Shaping a minibinder against a YbaB/EbfC family protein

The surface to be covered runs along a long helix near the start of the target, a YbaB/EbfC family DNA-binding protein from Occultella, and continues onto a later helix and nearby loops. Our minibinder meets it with 74 residues in three helices. Nothing here is measured: structures and binding effects alike are computational predictions.

Target sequence: MSWQAGYEESLSKLEALTEIATTRASAMQGANARLGGVRIESWSPQRDVKVVIDSTGLIQDVEFTEAATRSSPLALNRGLMRAHDDALRALAAQVEEIAADELADSPELRESLQSTYRNGLPQRVFDDASE

Starting binder: MNEEINKLFEELQAEYEAAQEMVEVGKRLIEKSSYEDFKKKMEKIGSKSPFLQELVEALLEEFKLAKKEMEEEQ

The predicted pose of the binder on its target:
């Protein structure tokens, strides 16, 4: 009966290894689905321009309100840049939340996701310094 | 930046698909596959990432041990 115990132990290890892969696949799918659903809107402080980004950090839409017709070009420029920076800060926070929620048991994946965004977004997004 | 983040999404999707394939291949019982057939399929899956490569190496060793134990029956 010792060969039977050895066989059962090896089979149990095979199942455990495939379960590890299954768990990682589920975590990857969960993180990917949540990131795919990211849509962040941010208004300038004067609320004369709104910026919309997705999980890539790229601008998907810009909206100017009626109030923008009374803003100087310089004020619009500053407002747009501030709105985009605020949106990117919110994205970084949401990515941290998604990583913590979906990848808690996959530290290599969690670090990879966090590192990709830290390298892909402007450094100022991760600093608390004012402009 | 867009390219780097898009590449991450592609890698997550590819690893997910490869892990699902590993599960499907692994569900086939040892007695129905030769070590060489199992090894060939698993090595292809393992080429998708360093993580999967480590799992595949462990799986191949366990498959070989399980097959050996089964063949030693009478």
């Amino acid at each position: 009966m010792s060969w039977q115990a050895g066989y059962e132990e090896s089979l149990s290890k095979l199942e455990a290894l495939t379960e590890i892969a299954t768990t990682r696949a589920s975590a990857m799918q969960g993180a990917n689905a949540r990131l795919g659903g990211v849509r962040i809107e941010s208004w300038s402080p004067q609320r004369d321009v709104k910026v919309v980004i997705d999980s890539t950090g790229l601008i998907q839409d810009v909206e100017f309100t009626e109030a923008a017709t009374r803003s100087s070009p310089l004020a619009l420029n500053r407002g747009l840049m501030r709105a985009h920076d605020d949106a990117l800060r919110a994205l970084a926070a949401q990515v941290e939340e998604i990583a913590a929620d979906e990848l808690a048991d996959s530290p290599e994946l969690r670090e990879s996701l966090q590192s990709t965004y830290r390298n892909g977004l402007p450094q100022r997004v991760f600093d608390d310094a004012s402009e | 930046m867009n390219e780097e983040i898009n590449k991450l999404f592609e890698e997550l999707q590819a690893e997910y698909e490869a892990a699902q394939e590993m599960v499907e291949v692994g569900k086939r019982l040892i007695e129905k596959s030769s070590y060489e057939d199992f090894k060939k399929k698993m090595e292809k899956i393992g080429s998708k990432s360093p993580f999967l490569q480590e799992l595949v190496e462990a799986l191949l060793e366990e498959f070989k041990l399980a097959k050996k134990e089964m063949e030693e029956e009478q």

At the outset, binder Leu12 rests against target Met28 and Leu109, binder Leu55 and Leu59 meet target Leu17 and Leu14, and binder Glu15 forms a salt bridge with target Arg24. Each candidate is made from, and compared with, the best design so far, which we call the template.

1. Problem: Binder Ala66, in the third helix, has no steady partner on the target. What does A66V do? Solution: Computed binding goes up sharply. Valine reaches target Gly6 and Tyr7, and since glycine has no side chain, the added methyl groups plausibly fill a hollow there. Elsewhere, binder Phe51 gains target Ile20, while binder Ile5 leaves target Tyr117. This candidate becomes the template.

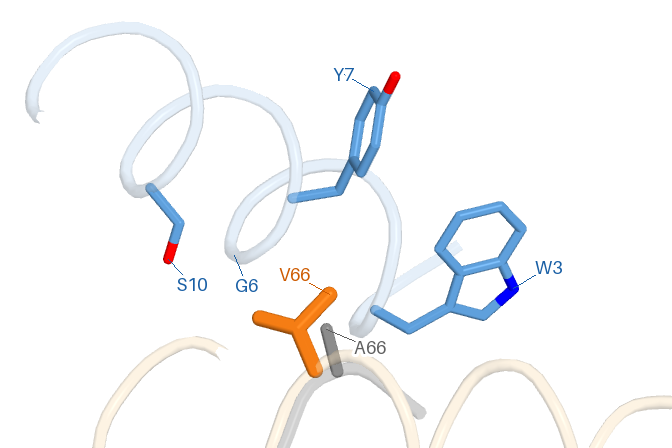
A66V beside target Gly6 and Tyr7, with the old side chain overlaid in gray, the new one in orange and target residues in blue. Each close-up shows one of several predicted models, with close polar atoms joined by dashes; the discussion ignores those that don't recur across predictions.

2. Problem: Binder Glu69, in the third helix, lies against target Trp3. How does E69L fare? Solution: It is a far poorer predicted binder. Leucine still touches the tryptophan, so the local contact does not explain the result. Distant contacts rearrange, with binder Met1 and Glu4 both losing target Thr116. We keep Glu69.

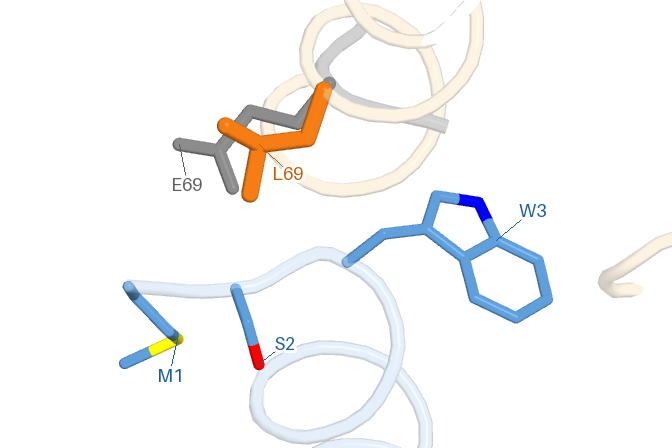
E69L near target Met1, Ser2 and Trp3.

3. Problem: What follows from Y16S+I30M+E73L, spread over the first helix, a loop and the third helix? Solution: The candidate comes out far behind in the prediction, with no reliable placement on the target. In the template, Tyr16 meets target Ala21, Ile30 meets target Tyr7, and Glu73 hydrogen-bonds to target Trp3. Serine has less reach and leucine's side chain cannot hydrogen-bond, but we cannot blame any single change.

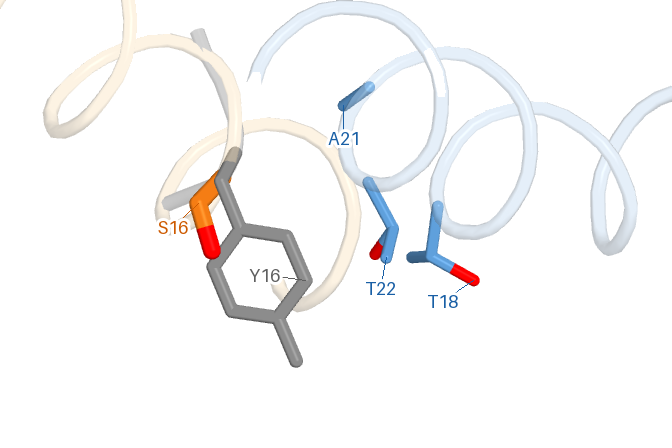
Y16S, laid onto the template's pose, near target Thr18, Ala21 and Thr22.

4. Problem: Suppose we alter the binder's tip, first helix and third helix with M1R+L8Y+F51W. Which way does the prediction move? Solution: Computed binding goes down steeply, and the binder shifts. Its Met1 nestles against target Thr116, Tyr117, Gly120 and Leu121, whereas arginine finds no lasting contact. Binder Tyr8 adds hydrogen bonds to target Ser112 and the Leu113 backbone, and binder Trp51 retains target Ile20 and Arg24. Losing methionine's nonpolar packing may outweigh the new bonds.

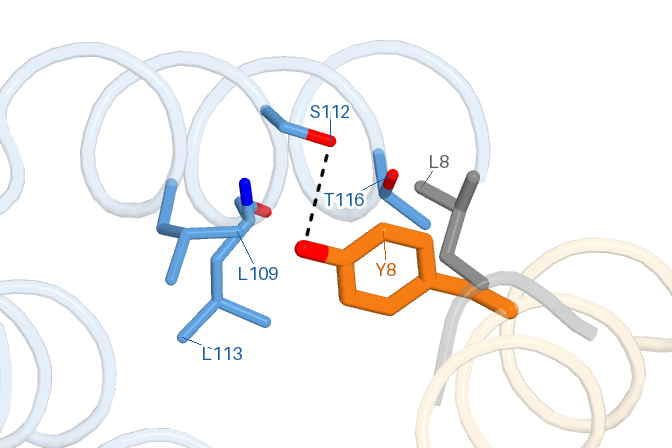
L8Y among target Leu109, Ser112, Leu113 and Thr116.

5. Problem: Binder Val23, in the first helix, sits against target Leu14 and Glu15. What does the extra carbon of V23I bring? Solution: It is expected to reduce affinity greatly. Isoleucine keeps target Glu15 but loses Leu14, and contacts shift along the binder's first helix. Valine may already fill the available space, so the template stands.

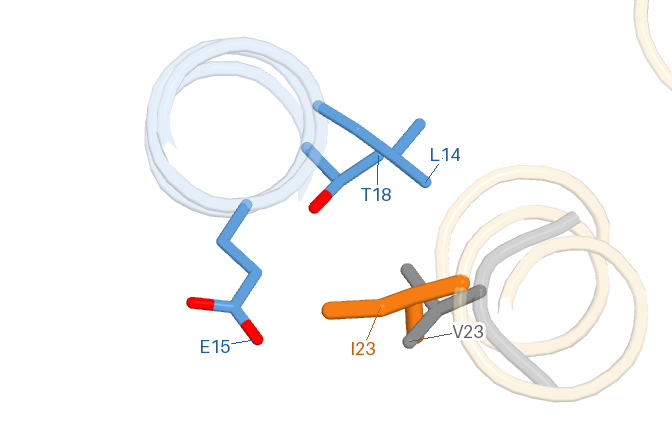
V23I beside target Leu14, Glu15 and Thr18.

6. Problem: How does M22L+F63L+E69K, in the first and third helices, compare? Solution: This is a much poorer predicted binder, and its position on the target is uncertain. The template's Met22 touches target Leu17, its Phe63 covers target Ser10 and Leu14, and its Glu69 meets target Trp3. Branching the first side chain, removing the ring or reversing the charge could each contribute.

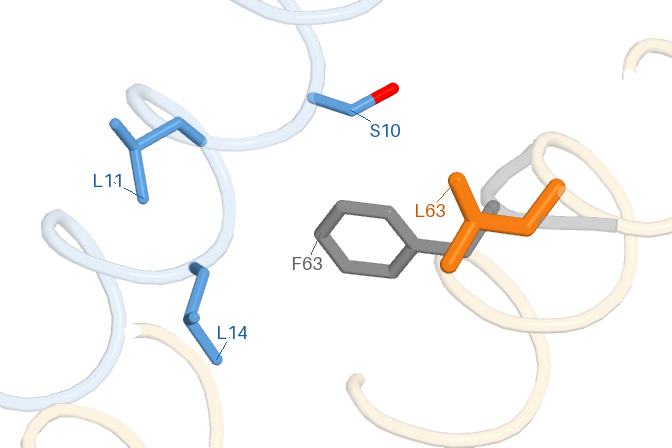
F63L, laid onto the template's pose, near target Ser10, Leu11 and Leu14.

7. Problem: In the same helices, what about A19H+E62D+F63M? Solution: Computed binding drops a long way, and no dependable complex emerges. Binder Ala19 lies against target Leu17 and Thr18, where histidine may be too bulky. Binder Glu62 forms a salt bridge with target Lys13 that the shorter aspartate might miss, and Met63 lacks the ring that covers target Leu14. These effects cannot be separated here.

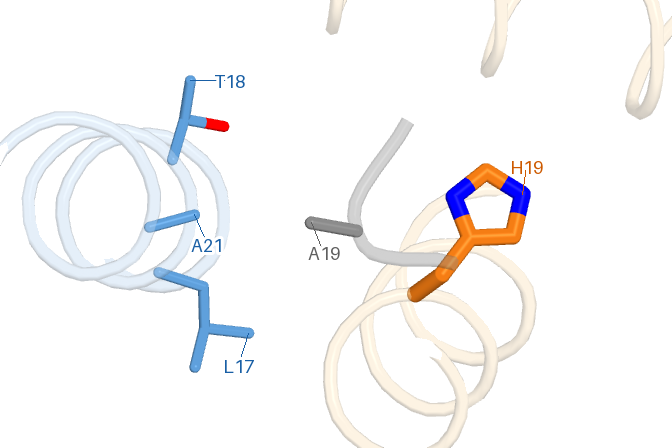
A19H beside target Leu17, Thr18 and Ala21.

8. Problem: The template's Leu12, in the first helix, sits among target Arg24, Ala25, Met28 and Leu109. What happens with L12Y? Solution: It comes out behind in the prediction. Tyrosine keeps target Met28 and Leu109 and hydrogen-bonds to Ser112, but gives up Arg24 and Ala25. The new bond apparently does not repay the loss of leucine's fit, and we keep leucine.

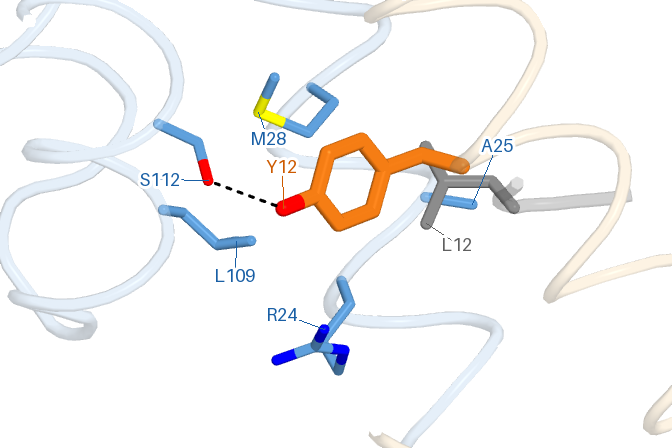
L12Y among target Arg24, Ala25, Met28, Leu109 and Ser112.

9. Problem: Binder Lys27 lies late in the first helix. What is the effect of K27H? Solution: A large reduction in affinity is expected, and the binder cannot be placed with confidence. Lysine lays its chain against target Leu11 and pairs its charge with target Glu15. Histidine, shorter and mostly neutral, probably cannot do both jobs.

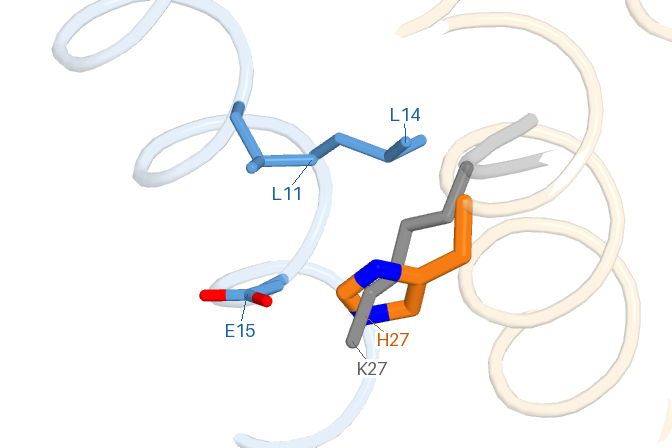
K27H, laid onto the template's pose, near target Leu11, Leu14 and Glu15.

10. Problem: Where does F9L+Y16R+E71D, in the first and third helices, leave us? Solution: With a better predicted binder, which becomes the template. Binder Leu9 keeps phenylalanine's partners, target Met28, Gln29 and Asn32. Binder Arg16 extends tyrosine's contact with target Ala21 to Thr22 and Ala25, while binder position 71 has no steady partner either way. Binder Gly26 also gains a backbone hydrogen bond to target Tyr7. Arginine's flexible reach may help, but the credit belongs to the set.

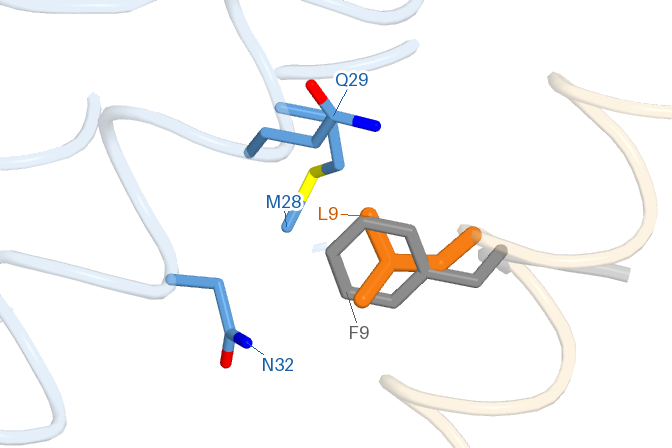
F9L against target Met28, Gln29 and Asn32.

11. Problem: What do we get from A14I+Q20K+G26A, all in the first helix? Solution: Computed binding is about level. Binder position 14 still has no steady contact, and position 20 only grazes target Thr18. Binder Ala26 preserves the hydrogen bond to target Tyr7, which uses the backbone and so need not depend on the side chain. Binder Arg16 loses target Ala21 and Ala25 with little apparent cost. The template stays.

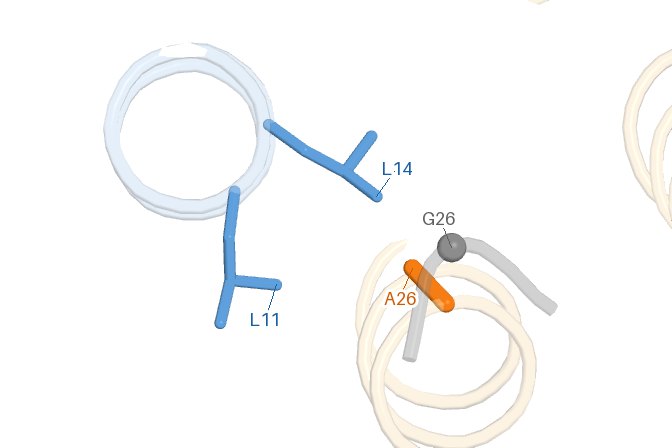
G26A near target Leu11 and Leu14.

12. Problem: Binder Glu73, at the end of the third helix, touches and hydrogen-bonds to target Trp3. How does E73A turn out? Solution: The prediction is essentially a tie. Alanine merely brushes the tryptophan, and binder Ile30 loses it too. A bond at a helix end, probably competing with water, may be worth little. The change is not carried forward.

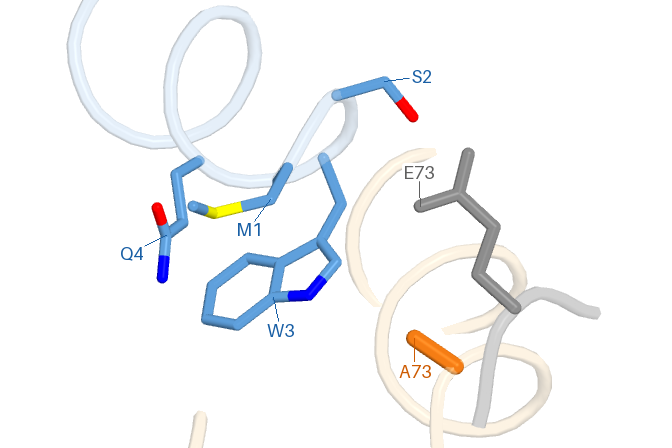
E73A near target Ser2, Trp3 and Gln4.

13. Problem: L12F places a ring without a hydroxyl in the first helix. What should we expect? Solution: The candidate falls far behind in the prediction. Like tyrosine, phenylalanine holds target Met28 and Leu109 but loses Arg24 and Ala25. The binder moves, and its Met1 parts from target Thr56, Thr116 and Tyr117. Shape seems to matter here beyond hydrophobicity.

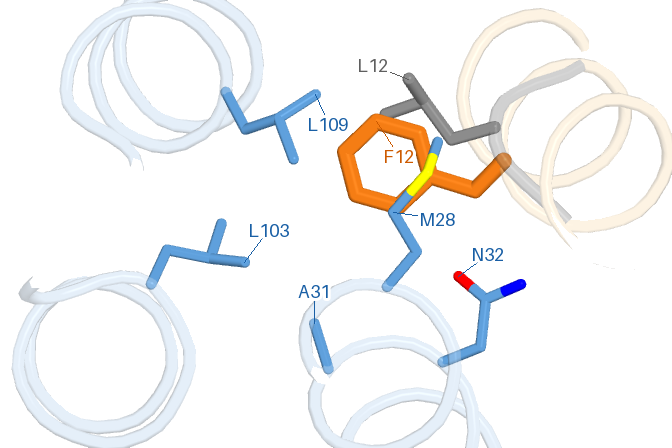
L12F among target Met28, Ala31, Asn32, Leu103 and Leu109.

14. Problem: How does the binder respond to M1S+L12A+F63L? Solution: Computed binding goes down heavily, leaving no trustworthy arrangement to inspect. Each change shrinks a nonpolar binder side chain: Met1 by target Tyr117 and Leu121, Leu12 by target Met28 and Leu109, and Phe63 by target Tyr7, Ser10 and Leu14. Packing probably thins along the whole interface.

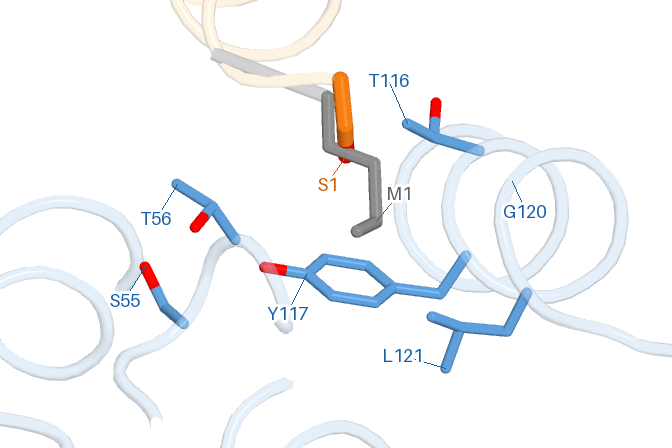
M1S near target Thr56, Thr116, Tyr117, Gly120 and Leu121.

15. Problem: And L12A+L59I+F63L, which leaves binder Met1 in place? Solution: It too is a far poorer predicted binder, without a convincing placement. The template's Leu59, in the third helix, meets target Lys13, Leu14 and Leu17, and isoleucine branches differently. The changes shared with the previous candidate are natural suspects, though neither candidate isolates them.

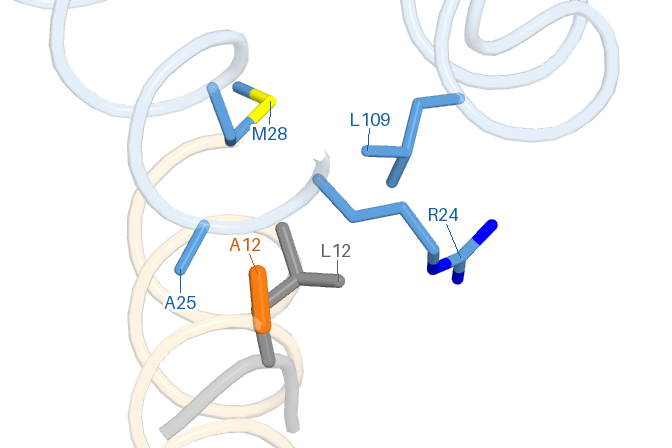
L12A near target Arg24, Ala25, Met28 and Leu109.

16. Problem: What comes of L12P+Q20E+L29K, along the first helix? Solution: The set is expected to reduce affinity severely, and the complex is left uncertain. Proline at binder position 12 removes leucine's bulk and tends to break helices. Lysine puts a charge where binder Leu29 rests on target Tyr7. Both seem likelier causes than replacing binder Gln20, which hardly reaches target Thr18.

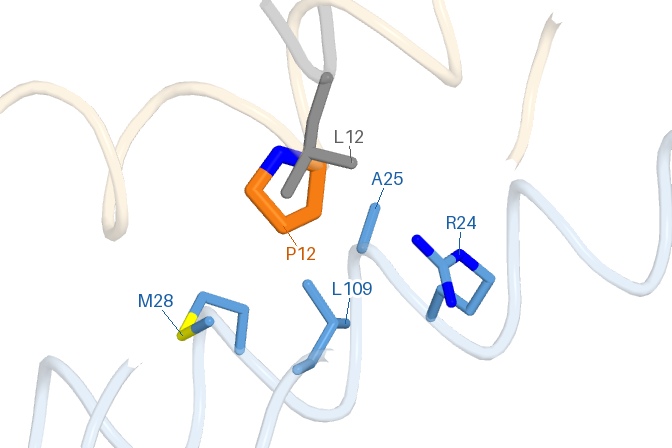
L12P beside target Arg24, Ala25, Met28 and Leu109.

17. Problem: What does L12A do on its own? Solution: It comes out far behind in the prediction. Alanine touches only target Ala25, giving up Arg24, Met28 and Leu109, and binder Leu8 also loses target Leu109. A regained salt bridge from binder Lys27 to target Glu15 does not compensate. This change alone suffices for a large predicted loss, plausibly by leaving a gap between the target's helices.

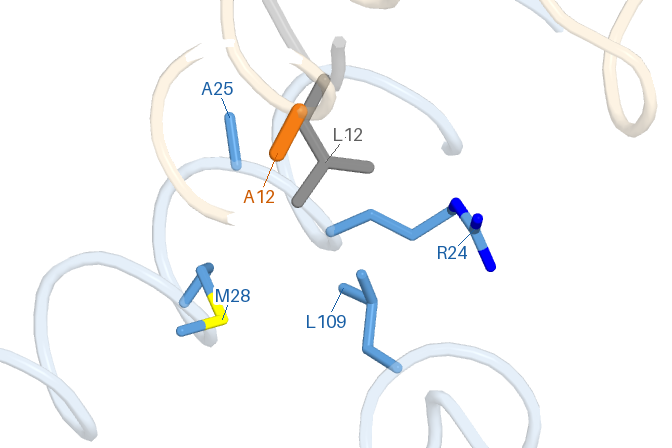
L12A among target Arg24, Ala25, Met28 and Leu109.

18. Problem: M1E+L12E+V23R brings charges to the binder's tip and first helix. How are they received? Solution: Computed binding falls sharply, with no credible docking. Binder Glu12 might in principle pair with target Arg24, and binder Arg23 with target Glu15. Yet all three changes replace nonpolar side chains that lie against target leucines, and stripping water from charges there probably costs more than pairing returns.

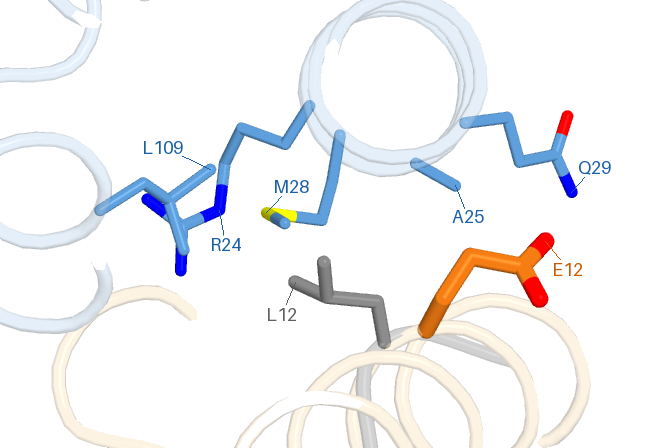
L12E, laid onto the template's pose, near target Arg24, Met28 and Leu109.

The best design overall is candidate 10, carrying F9L+Y16R+A66V+E71D. It is a far better predicted binder than the start, with a confidently modelled interface.

Final binder: MNEEINKLLEELQAEREAAQEMVEVGKRLIEKSSYEDFKKKMEKIGSKSPFLQELVEALLEEFKLVKKEMDEEQ

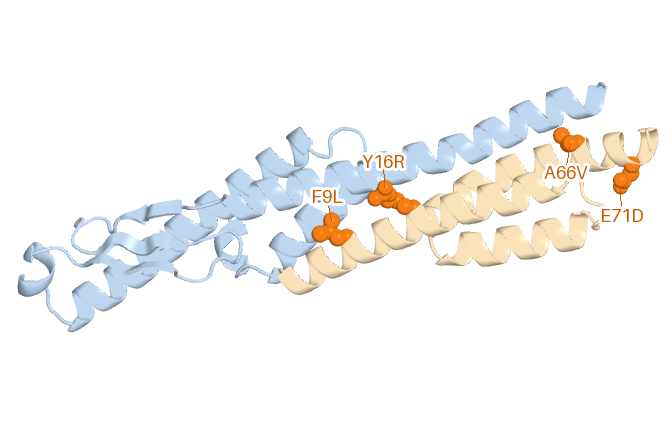
The final complex, with the target pale blue, the binder pale orange and side chains that differ from the start as orange spheres.

So what does this target want? The predictions favor nonpolar side chains of closely matched size. The clearest cases are binder Leu12 between target Met28 and Leu109, binder Val23 against target Leu14, and binder Val66 over target Gly6 and Tyr7. Binder Met1, by target Tyr117 and Leu121, and binder Leu59 and Phe63, by target Leu14, also appear to carry the interface, although they are changed only in combinations.

Among the binder's polar residues, the predictions favor lysine over histidine at 27 and glutamate over leucine at 69. Leu9 and Arg16 are favored as part of a set with Asp71, while positions 14, 20, 26 and 73 tolerate the changes tried. The things to avoid are rings or alanine at binder position 12, extra bulk at 23 and, less certainly, proline in the first helix or charges at the nonpolar anchors. In these models, an added hydrogen bond does not make up for lost packing.